The target is a DUF982 domain-containing protein from Rhizobium, and the sequence used here may represent just one domain of it. Its binding site is a mostly helical surface, bordered by loops, that mixes hydrophobic and charged side chains.

Target sequence: MNWHRSDNFAPLILVFHGQQKYRQIRSLRQMAEVLIAAWPSFDGEEYLTAAKICLDAHLGTCSVNEARIALIRAAAEANIPVITVVPAICDEQSSIVEGGASLVKGVHSA

The starting design was an 89-residue minibinder that faced this site with its third and fourth helices.

Starting binder sequence: SDEIEERFLEFLYNADDYEELYEELLRLIRRAGKPEFRIILRMVLLMIFKIIDSGDVSDPEAREILRELRNLFDELMRAVKEERKRKKA

Predicted complex (target, then binder):
Amino acid sequence: MNWHRSDNFAPLILVFHGQQKYRQIRSLRQMAEVLIAAWPSFDGEEYLTAAKICLDAHLGTCSVNEARIALIRAAAEANIPVITVVPAICDEQSSIVEGGASLVKGVHSA
Amino acid sequence: SDEIEERFLEFLYNADDYEELYEELLRLIRRAGKPEFRIILRMVLLMIFKIIDSGDVSDPEAREILRELRNLFDELMRAVKEERKRKKA
């Protein structure tokens, strides 16, 4: 029985500066941890939305995938590059090309 | 500012009673000015994270406190967003 899957989502890699270059996020707990400990600012609109949705997902009033999407938006707001990992991390070459080109707005559309 | 967060972290570390910790959080919010809402928002998130990490979320009492924290978080979010709008204007 996979009741732990309700708290897990398809992995993301967030690329922070100043420490290890990337952190893999695949659960509501890991999402909360980076929002509290690693975020550059606490007053972004997408940041606050992601924190709220993370709580709501933990309480079961919204889906874990909604929390994942909200984290991606908060990362974009903070200029933190995101690599989507489920199909691309299985092929490390794809994470360089595919993740950077298609999902990281700040890098491609500038 | 830093003193408020430090006091709260001390309570968070030592408290066995989340209801008592919640009451202390409400006291701090009542004393806080608008610039301090961002610090209190962080303390609310820390408390939420602590309860979640403890594995107590199936406990009816813990769930009730999490609902109260969610309502408080919504109120603080509005205050932070309004302050941010004023700075842009």
């Amino acid at each position: 029985m996979n009741w732990h899957r309700s708290d897990n989502f398809a992995p993301l890699i967030l690329v922070f500066h100043g420490q290890q270059k990337y952190r893999q996020i695949r659960s509501l707990r890991q999402m909360a941890e980076v929002l509290i400990a690693a975020w550059p600012s606490f007053d972004g609109e997408e940041y606050l939305t992601a924190a709220k949705i993370c709580l709501d997902a933990h309480l079961g009033t919204c889906s874990v995938n909604e929390a994942r999407i909200a984290l991606i938006r908060a990362a974009a707001e903070a200029n933190i590059p995101v690599i989507t990992v489920v199909p691309a991390i299985c092929d490390e070459q794809s994470s360089i090309v595919e993740g950077g080109a298609s999902l990281v707005k700040g890098v491609h559309s500038a | 500012s830093d003193e408020i967060e430090e006091r709260f972290l001390e309570f968070l570390y030592n408290a066995d009673d989340y209801e008592e910790l919640y009451e202390e959080l409400l006291r701090l919010i009542r004393r806080a000015g608008k610039p301090e809402f961002r610090i209190i928002l962080r303390m609310v998130l820390l408390m939420i994270f602590k309860i979640i990490d403890s594995g107590d979320v199936s406990d009816p009492e813990a769930r009730e406190i999490l609902r109260e924290l969610r309502n408080l978080f919504d109120e603080l979010m509005r205050a932070v967003k309004e302050e941010r709008k004023r700075k842009k204007a």

All structures and outcomes here were computed by a prediction model, and real binding may differ.

## Mutant 1: Arg70Tyr/Arg84Tyr

Arg70Tyr/Arg84Tyr was likely a wash. On the binder's fourth helix, Arg70 had formed a salt bridge with target Asp56, and Arg84 a hydrogen bond to the backbone of target Asp43. Tyr70 hydrogen-bonded to Asp56 and added contact with target Lys52, while Tyr84 simply rested against Asp43. The binder's Asp74 also lost its salt bridge to Lys52. Gains and losses may have cancelled, and the starting design remained the running best.

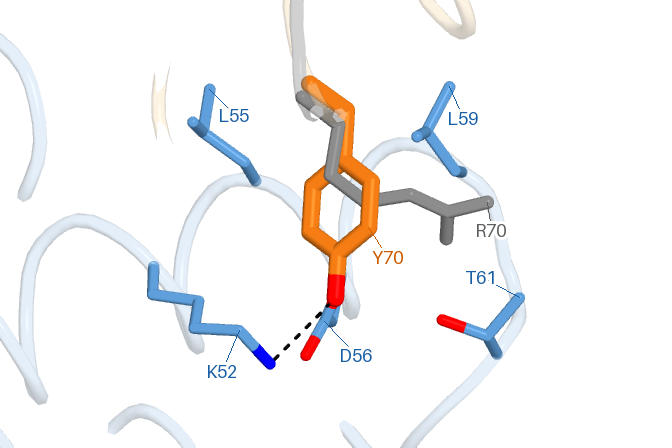
Arg70Tyr beside target Lys52, Leu55, Asp56 and Leu59, with the old side chain in gray, the new one in orange and target residues in blue. Throughout, dashed lines are the polar contacts of just the one model drawn; only those that persist from model to model count as bonds in the text.

## Mutant 2: Arg38Leu

The short version for Arg38Leu: better predicted binding. This third-helix position touched target Asp43 both before and after, and the arginine had made no salt bridge there. A compact hydrophobic side chain may better suit a spot near target Leu48. Elsewhere, binder Phe49 gained contact with target Cys54, and binder Arg63 hydrogen-bonded to the backbone of target Leu59. This mutant became the running best.

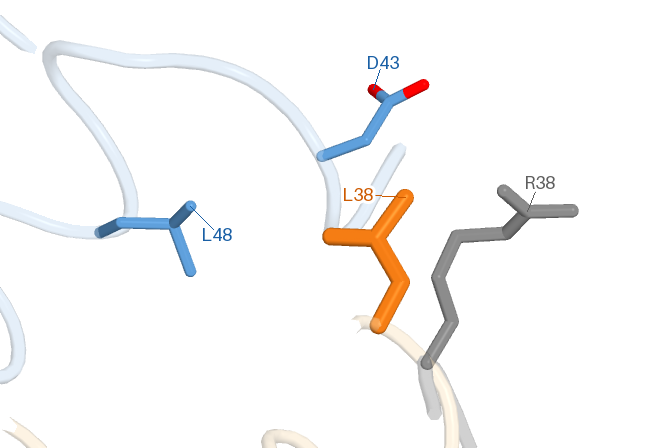
Arg38Leu with target Asp43 and Leu48.

## Mutant 3: Lys34Pro/Ile48Phe

With Lys34Pro/Ile48Phe in the binder, predicted binding went up sharply. Position 34 had no steady contact with the target as either residue. Further along the third helix, Ile48 had touched only target Leu55, whereas Phe48 also reached His58 and Leu59. Binder Leu45 and Phe73 gained contact with Leu55 too. A broad ring covering this largely hydrophobic patch is a plausible explanation, though the proline's share was never separated out. Both substitutions were carried forward.

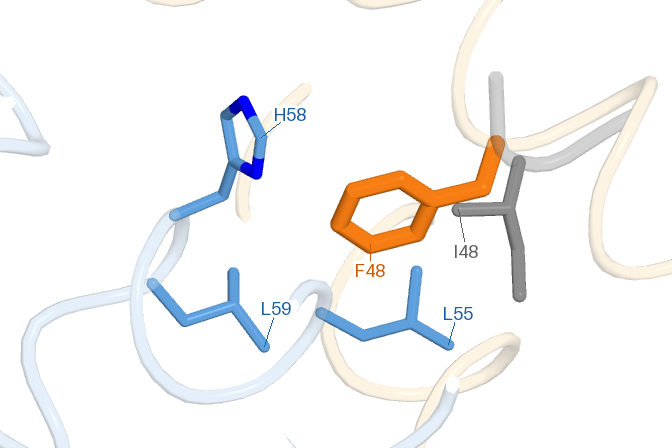
Ile48Phe with target Leu55, His58 and Leu59.

## Mutant 4: Ile39Val/Leu41Trp

Ile39Val/Leu41Trp was likely a major setback. Neither residue at binder position 39 steadily touched the target. Trp41 lay against target Leu48 just as Leu41 had, so its bulk brought no new partners, and binder Phe49 lost contact with target Ile36. The tryptophan may have crowded the interface, or the smaller valine may have loosened the binder's own packing. Neither was kept.

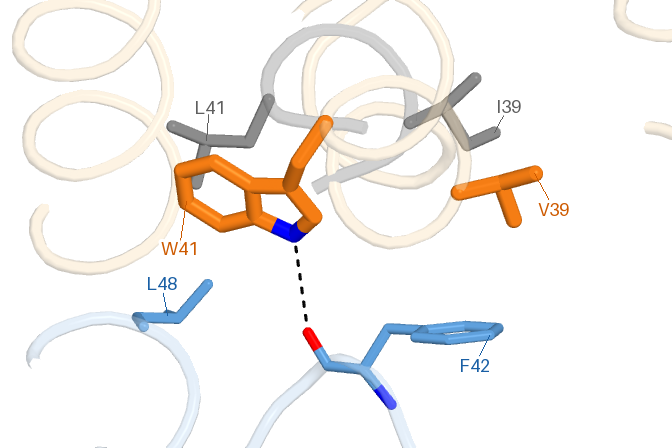
Leu41Trp and Ile39Val, shown with target Phe42 and Leu48.

## Mutant 5: Phe48Lys/Phe73Leu

The short version for Phe48Lys/Phe73Leu: much worse predicted binding. Binder Phe48 had covered target Leu55, His58 and Leu59, while Phe73 met Ala51, Lys52 and Leu55 from the fourth helix. The mutant could not be placed on the target with confidence, leaving no new contacts to interpret. Removing both rings around Leu55 and introducing a charge there could account for the result. The running best stood.

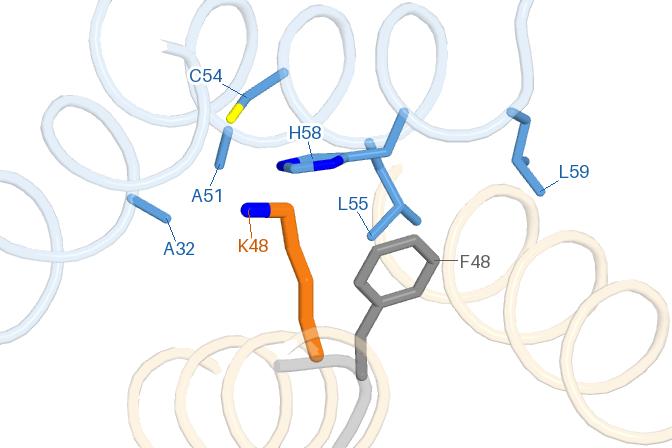
Phe48Lys with target Leu55, His58, Leu59 and nearby residues.

## Mutant 6: Leu38Met/Arg67Tyr

With Leu38Met/Arg67Tyr, predicted binding stayed put. Met38 preserved the contact with target Asp43 and extended to target Leu48. On the fourth helix, Tyr67 settled against target Leu59, which Arg67 had only grazed. Methionine retained the hydrophobic character of position 38, which may be why it was tolerated, but the added contacts brought no clear benefit and the pair was dropped.

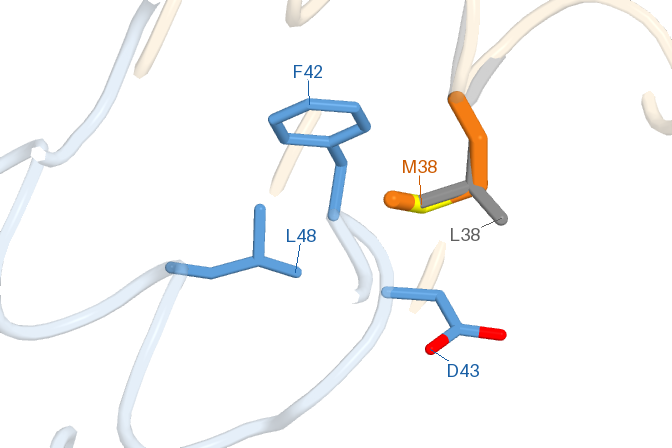
Leu38Met with target Phe42, Asp43 and Leu48.

## Mutant 7: Phe73Leu

Phe73Leu alone was likely a large step backward. The leucine still touched target Lys52 but no longer reached Ala51 or Leu55, and binder Leu45 lost Leu55 as well. Hydrophobicity was apparently not enough without the ring's reach. This substitution could therefore explain much of mutant 5's result, leaving the cost of Lys48 unknown. Phe73 stayed.

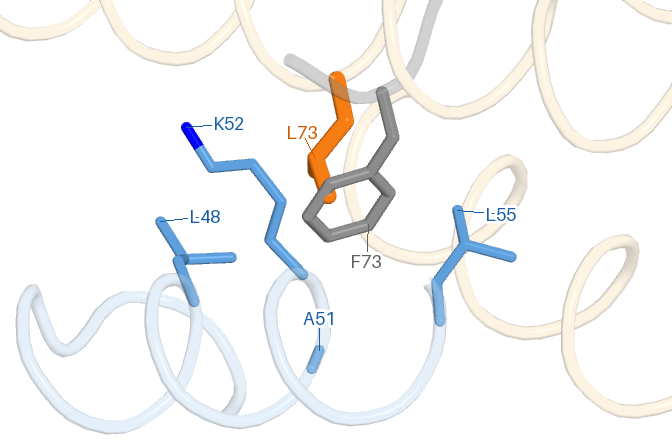
Phe73Leu with target Leu48, Ala51, Lys52 and Leu55.

## Mutant 8: Leu45Trp/Asp74Lys

The short version for Leu45Trp/Asp74Lys: predicted binding was far weaker. Binder Leu45 had sat among target Ile36, Ala51 and Leu55, and Trp45 added Ala32, Leu35 and Cys54. However, binder Arg42 lost its hydrogen bond to the Ile36 backbone, and Lys74 put a positive charge against target Lys52 where a negative one had been. An oversized ring, charge repulsion or both could have been responsible. The pair was discarded.

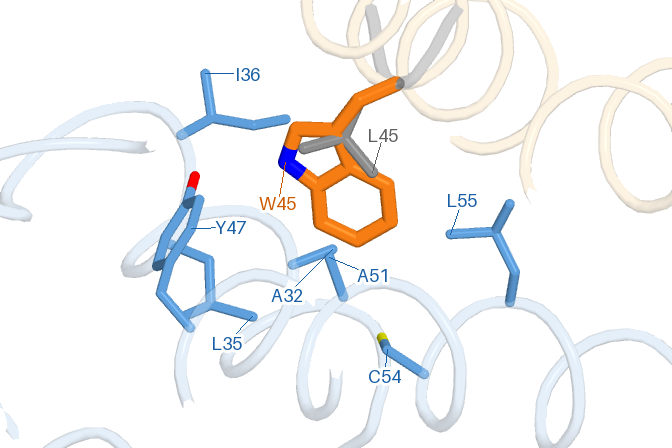
Leu45Trp among target Ala32, Leu35, Ile36, Ala51, Cys54 and Leu55.

## Mutant 9: Arg70Tyr

With Arg70Tyr alone in the running best, predicted binding fell steeply. Tyr70 maintained contact with target Leu55 and Leu59 but traded the Asp56 salt bridge for hydrogen bonds to Asp56 and Lys52. Losing the charge pair may have mattered, yet the same substitution was tolerated in mutant 1, alongside Arg84Tyr in the starting design. The contacts did not fully explain that difference. Arg70 was retained.

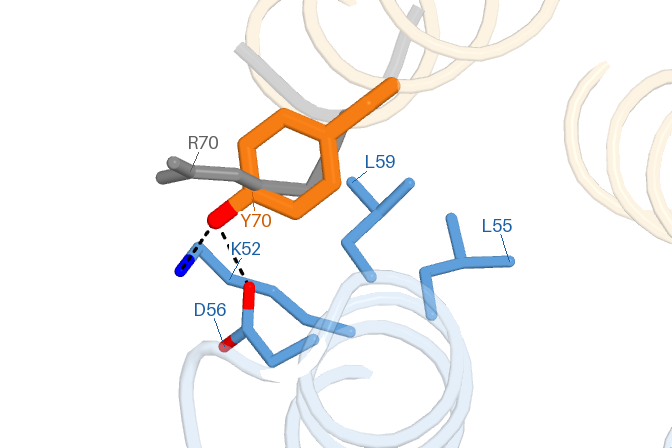
Arg70Tyr with target Lys52, Leu55, Asp56 and Leu59.

## Mutant 10: Leu41Asp/Phe73Trp

Leu41Asp/Phe73Trp was likely a severe setback. Binder Leu41 had leaned on target Leu48, and Phe73 on Ala51, Lys52 and Leu55, but the mutant had no reliable predicted binding arrangement. Burying an aspartate against leucine is generally costly, and tryptophan may have been too large for position 73. Their effects could not be separated, and neither was kept.

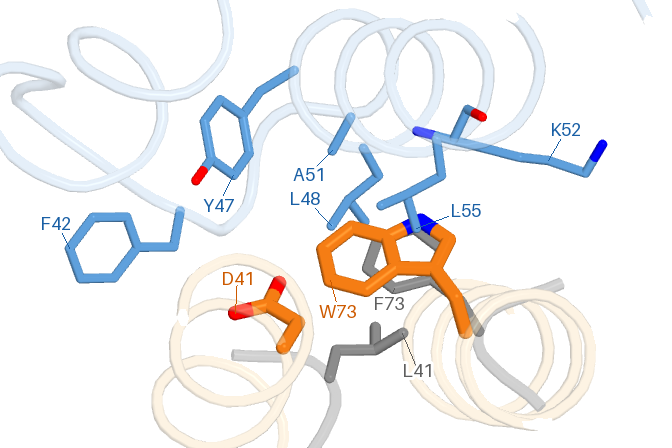
Phe73Trp and Leu41Asp, shown with target Leu48, Ala51, Lys52 and Leu55.

## Mutant 11: Arg67Val

The short version for Arg67Val: likely no change. Valine made firmer contact with target Leu59 than the arginine had, much as tyrosine did in mutant 6. This binder position seemed too peripheral for that to matter, and the running best was unchanged.

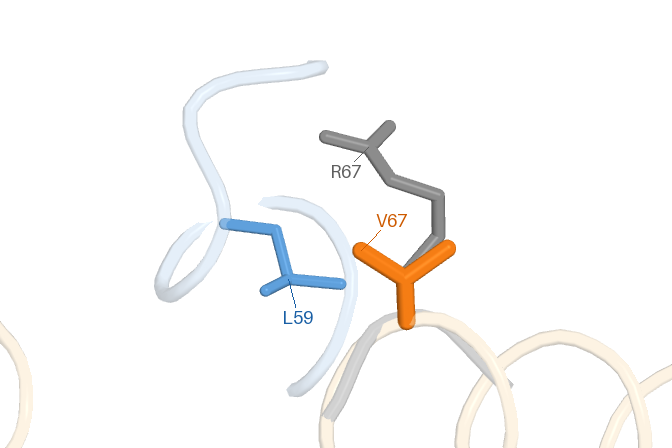
Arg67Val beside target Leu59.

## Mutant 12: Leu45Phe/Phe49Trp

With Leu45Phe/Phe49Trp, predicted binding went up. Phe45 kept target Ile36, Ala51 and Leu55 and added Ala32, Leu35 and Cys54. One helical turn away, Trp49 gave up Ile36, held on to Ala32, Leu55 and His58, and reached Leu28, Arg29 and Cys54. Together the larger rings probably filled the hydrophobic surface between the target's helices more completely, though neither was tried alone. Trp45 had touched the same residues as Phe45 in the much poorer mutant 8, so those contacts were no guarantee of a gain. This pair joined the running best.

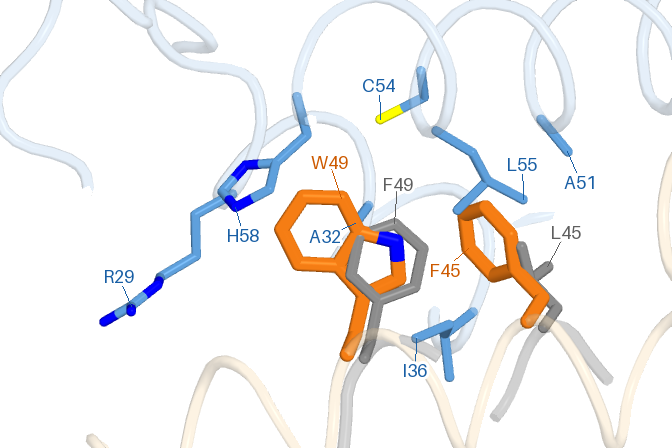
Phe49Trp and Leu45Phe with target Arg29, Ala32, Ile36, Ala51, Cys54, Leu55 and His58.

## Mutant 13: Leu46Met/Arg67Ile

Leu46Met/Arg67Ile was likely a wash. On the third helix, Met46 touched target Ile36 as Leu46 had, exchanging one hydrophobic side chain for another of similar size. Ile67 turned a glancing contact with target Leu59 into a steadier one. Little else changed, and neither substitution was adopted.

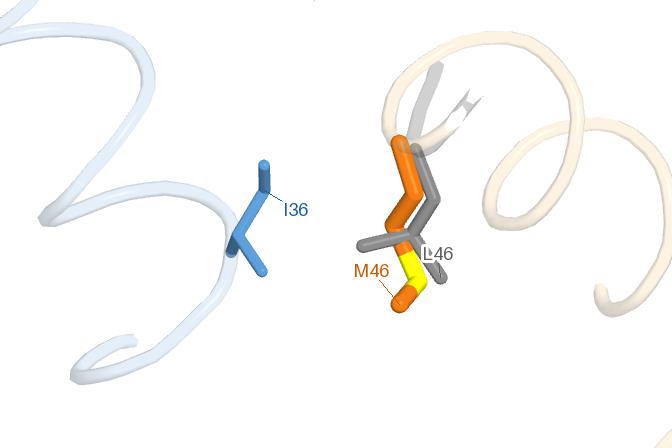
Leu46Met beside target Ile36.

## Mutant 14: Leu38Gln

The short version for Leu38Gln: worse predicted binding. In the running best, binder Leu38 now touched target Leu48 as well as Asp43. Glutamine lost Leu48 and instead met target Phe42, hydrogen-bonding to its backbone, while binder Val57 lost contact with target Trp3. Together with the arginine and methionine results, this suggested that hydrophobic character mattered more here than a hydrogen bond. Leu38 stayed.

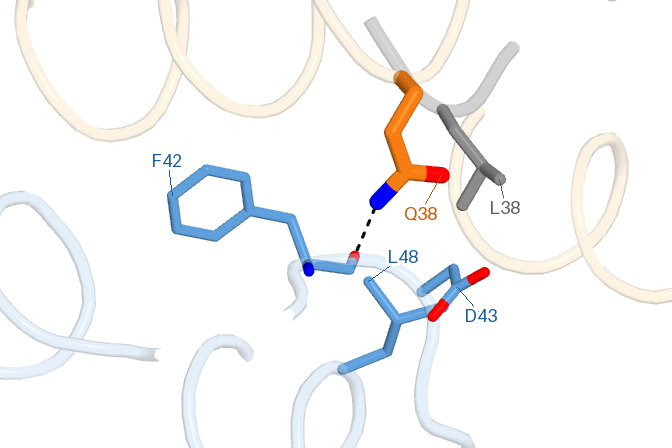
Leu38Gln with target Phe42, Asp43 and Leu48.

## Mutant 15: Arg67Ile

With Arg67Ile on its own, predicted binding held level. The isoleucine again lay against target Leu59, and binder Arg70 picked up a hydrogen bond to target Thr61. As with valine, closer contact at this edge of the interface seemed to add little, so Arg67 remained.

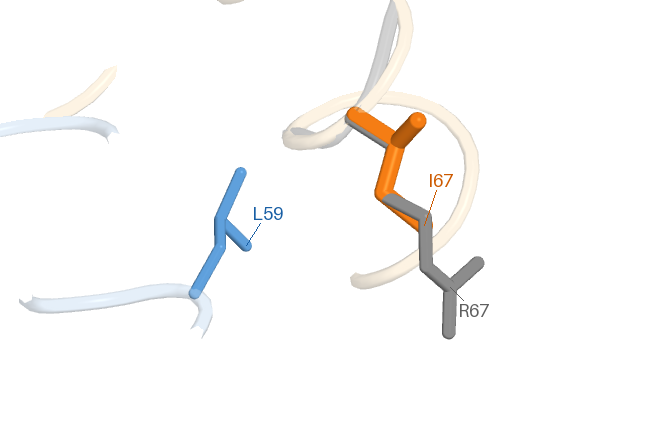
Arg67Ile beside target Leu59.

## Mutant 16: Ile52Tyr

Ile52Tyr was likely a setback. On the third helix, Ile52 had touched target His58. Tyrosine kept that contact, reached target Trp3 and hydrogen-bonded to Asp7. Meanwhile binder Trp49 lost target Leu28, Arg29 and Cys54 and shifted toward Ile36. The larger side chain may have displaced its neighbor from a more valuable position, and it was not kept.

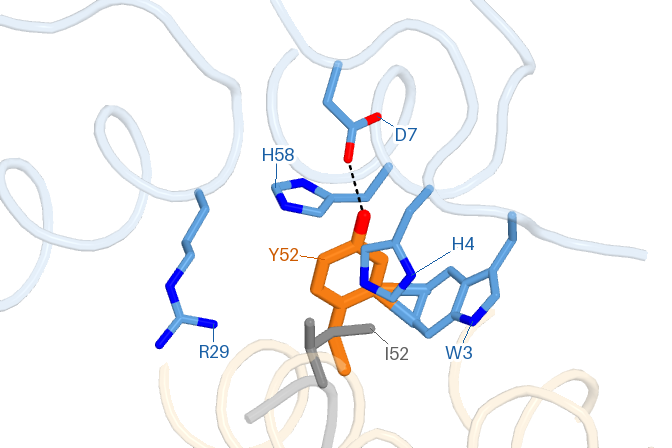
Ile52Tyr with target Trp3, Asp7, Arg29 and His58.

## Mutant 17: Arg42Trp

The short version for Arg42Trp: predicted binding was much weaker. On the third helix, Arg42 had hydrogen-bonded to the backbone of target Ile36. Tryptophan replaced that bond with packing against Ile36 and Ala51, while binder Trp49 lost target Leu55 and binder Val57 lost target Trp3. The ring probably crowded an area that Phe45 already occupied, in addition to costing a polar anchor. Arg42 stayed.

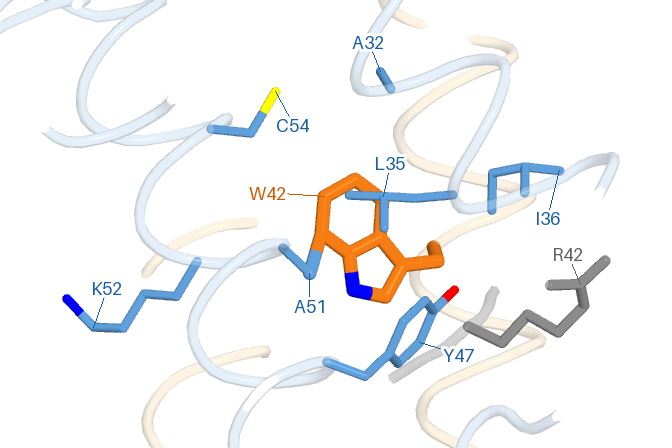
Arg42Trp with target Ile36, Ala51 and surrounding residues.

## What this target wants

The best design overall was mutant 12, which carried Lys34Pro/Arg38Leu/Leu45Phe/Ile48Phe/Phe49Trp. Its interface was modelled with confidence, and it was predicted to bind far better than the starting design.

Final binder sequence: SDEIEERFLEFLYNADDYEELYEELLRLIRRAGPPEFLIILRMVFLMFWKIIDSGDVSDPEAREILRELRNLFDELMRAVKEERKRKKA

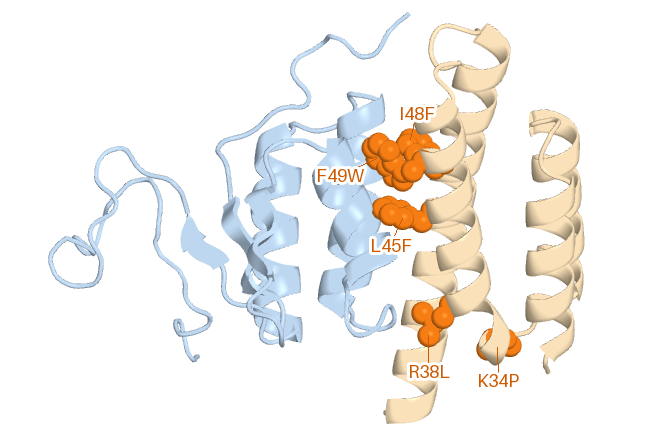
The whole final complex, with the target in pale blue, the binder in pale orange and side chains that differ from the start as orange spheres.

The predictions favored an aromatic cluster around target Leu55. Binder Phe45 and Trp49 covered the surface around target Ala32 and Cys54, Phe48 extended toward His58 and Leu59, and Phe73 spanned Ala51 and Lys52. Of these, only Phe73 was tested alone, and leucine was a poor replacement.

Around that cluster, the predictions favored a hydrophobic residue such as leucine at binder position 38 and a compact isoleucine at 52. They also supported keeping Arg42 for the target's Ile36 backbone and, at least in the improved binder, Arg70 opposite target Asp56. Position 67 tolerated every side chain tried, and position 46 accepted methionine.

The changes to avoid were polar residues at binder position 38 and bulky rings at 42 or 52. Replacing Leu41 or Asp74, or putting lysine at 48 or tryptophan at 45 or 73, also looked risky, although each was tried only in combination. Extra contacts were often not enough, and the predictions favored filling the hydrophobic center without disturbing the side chains already seated there.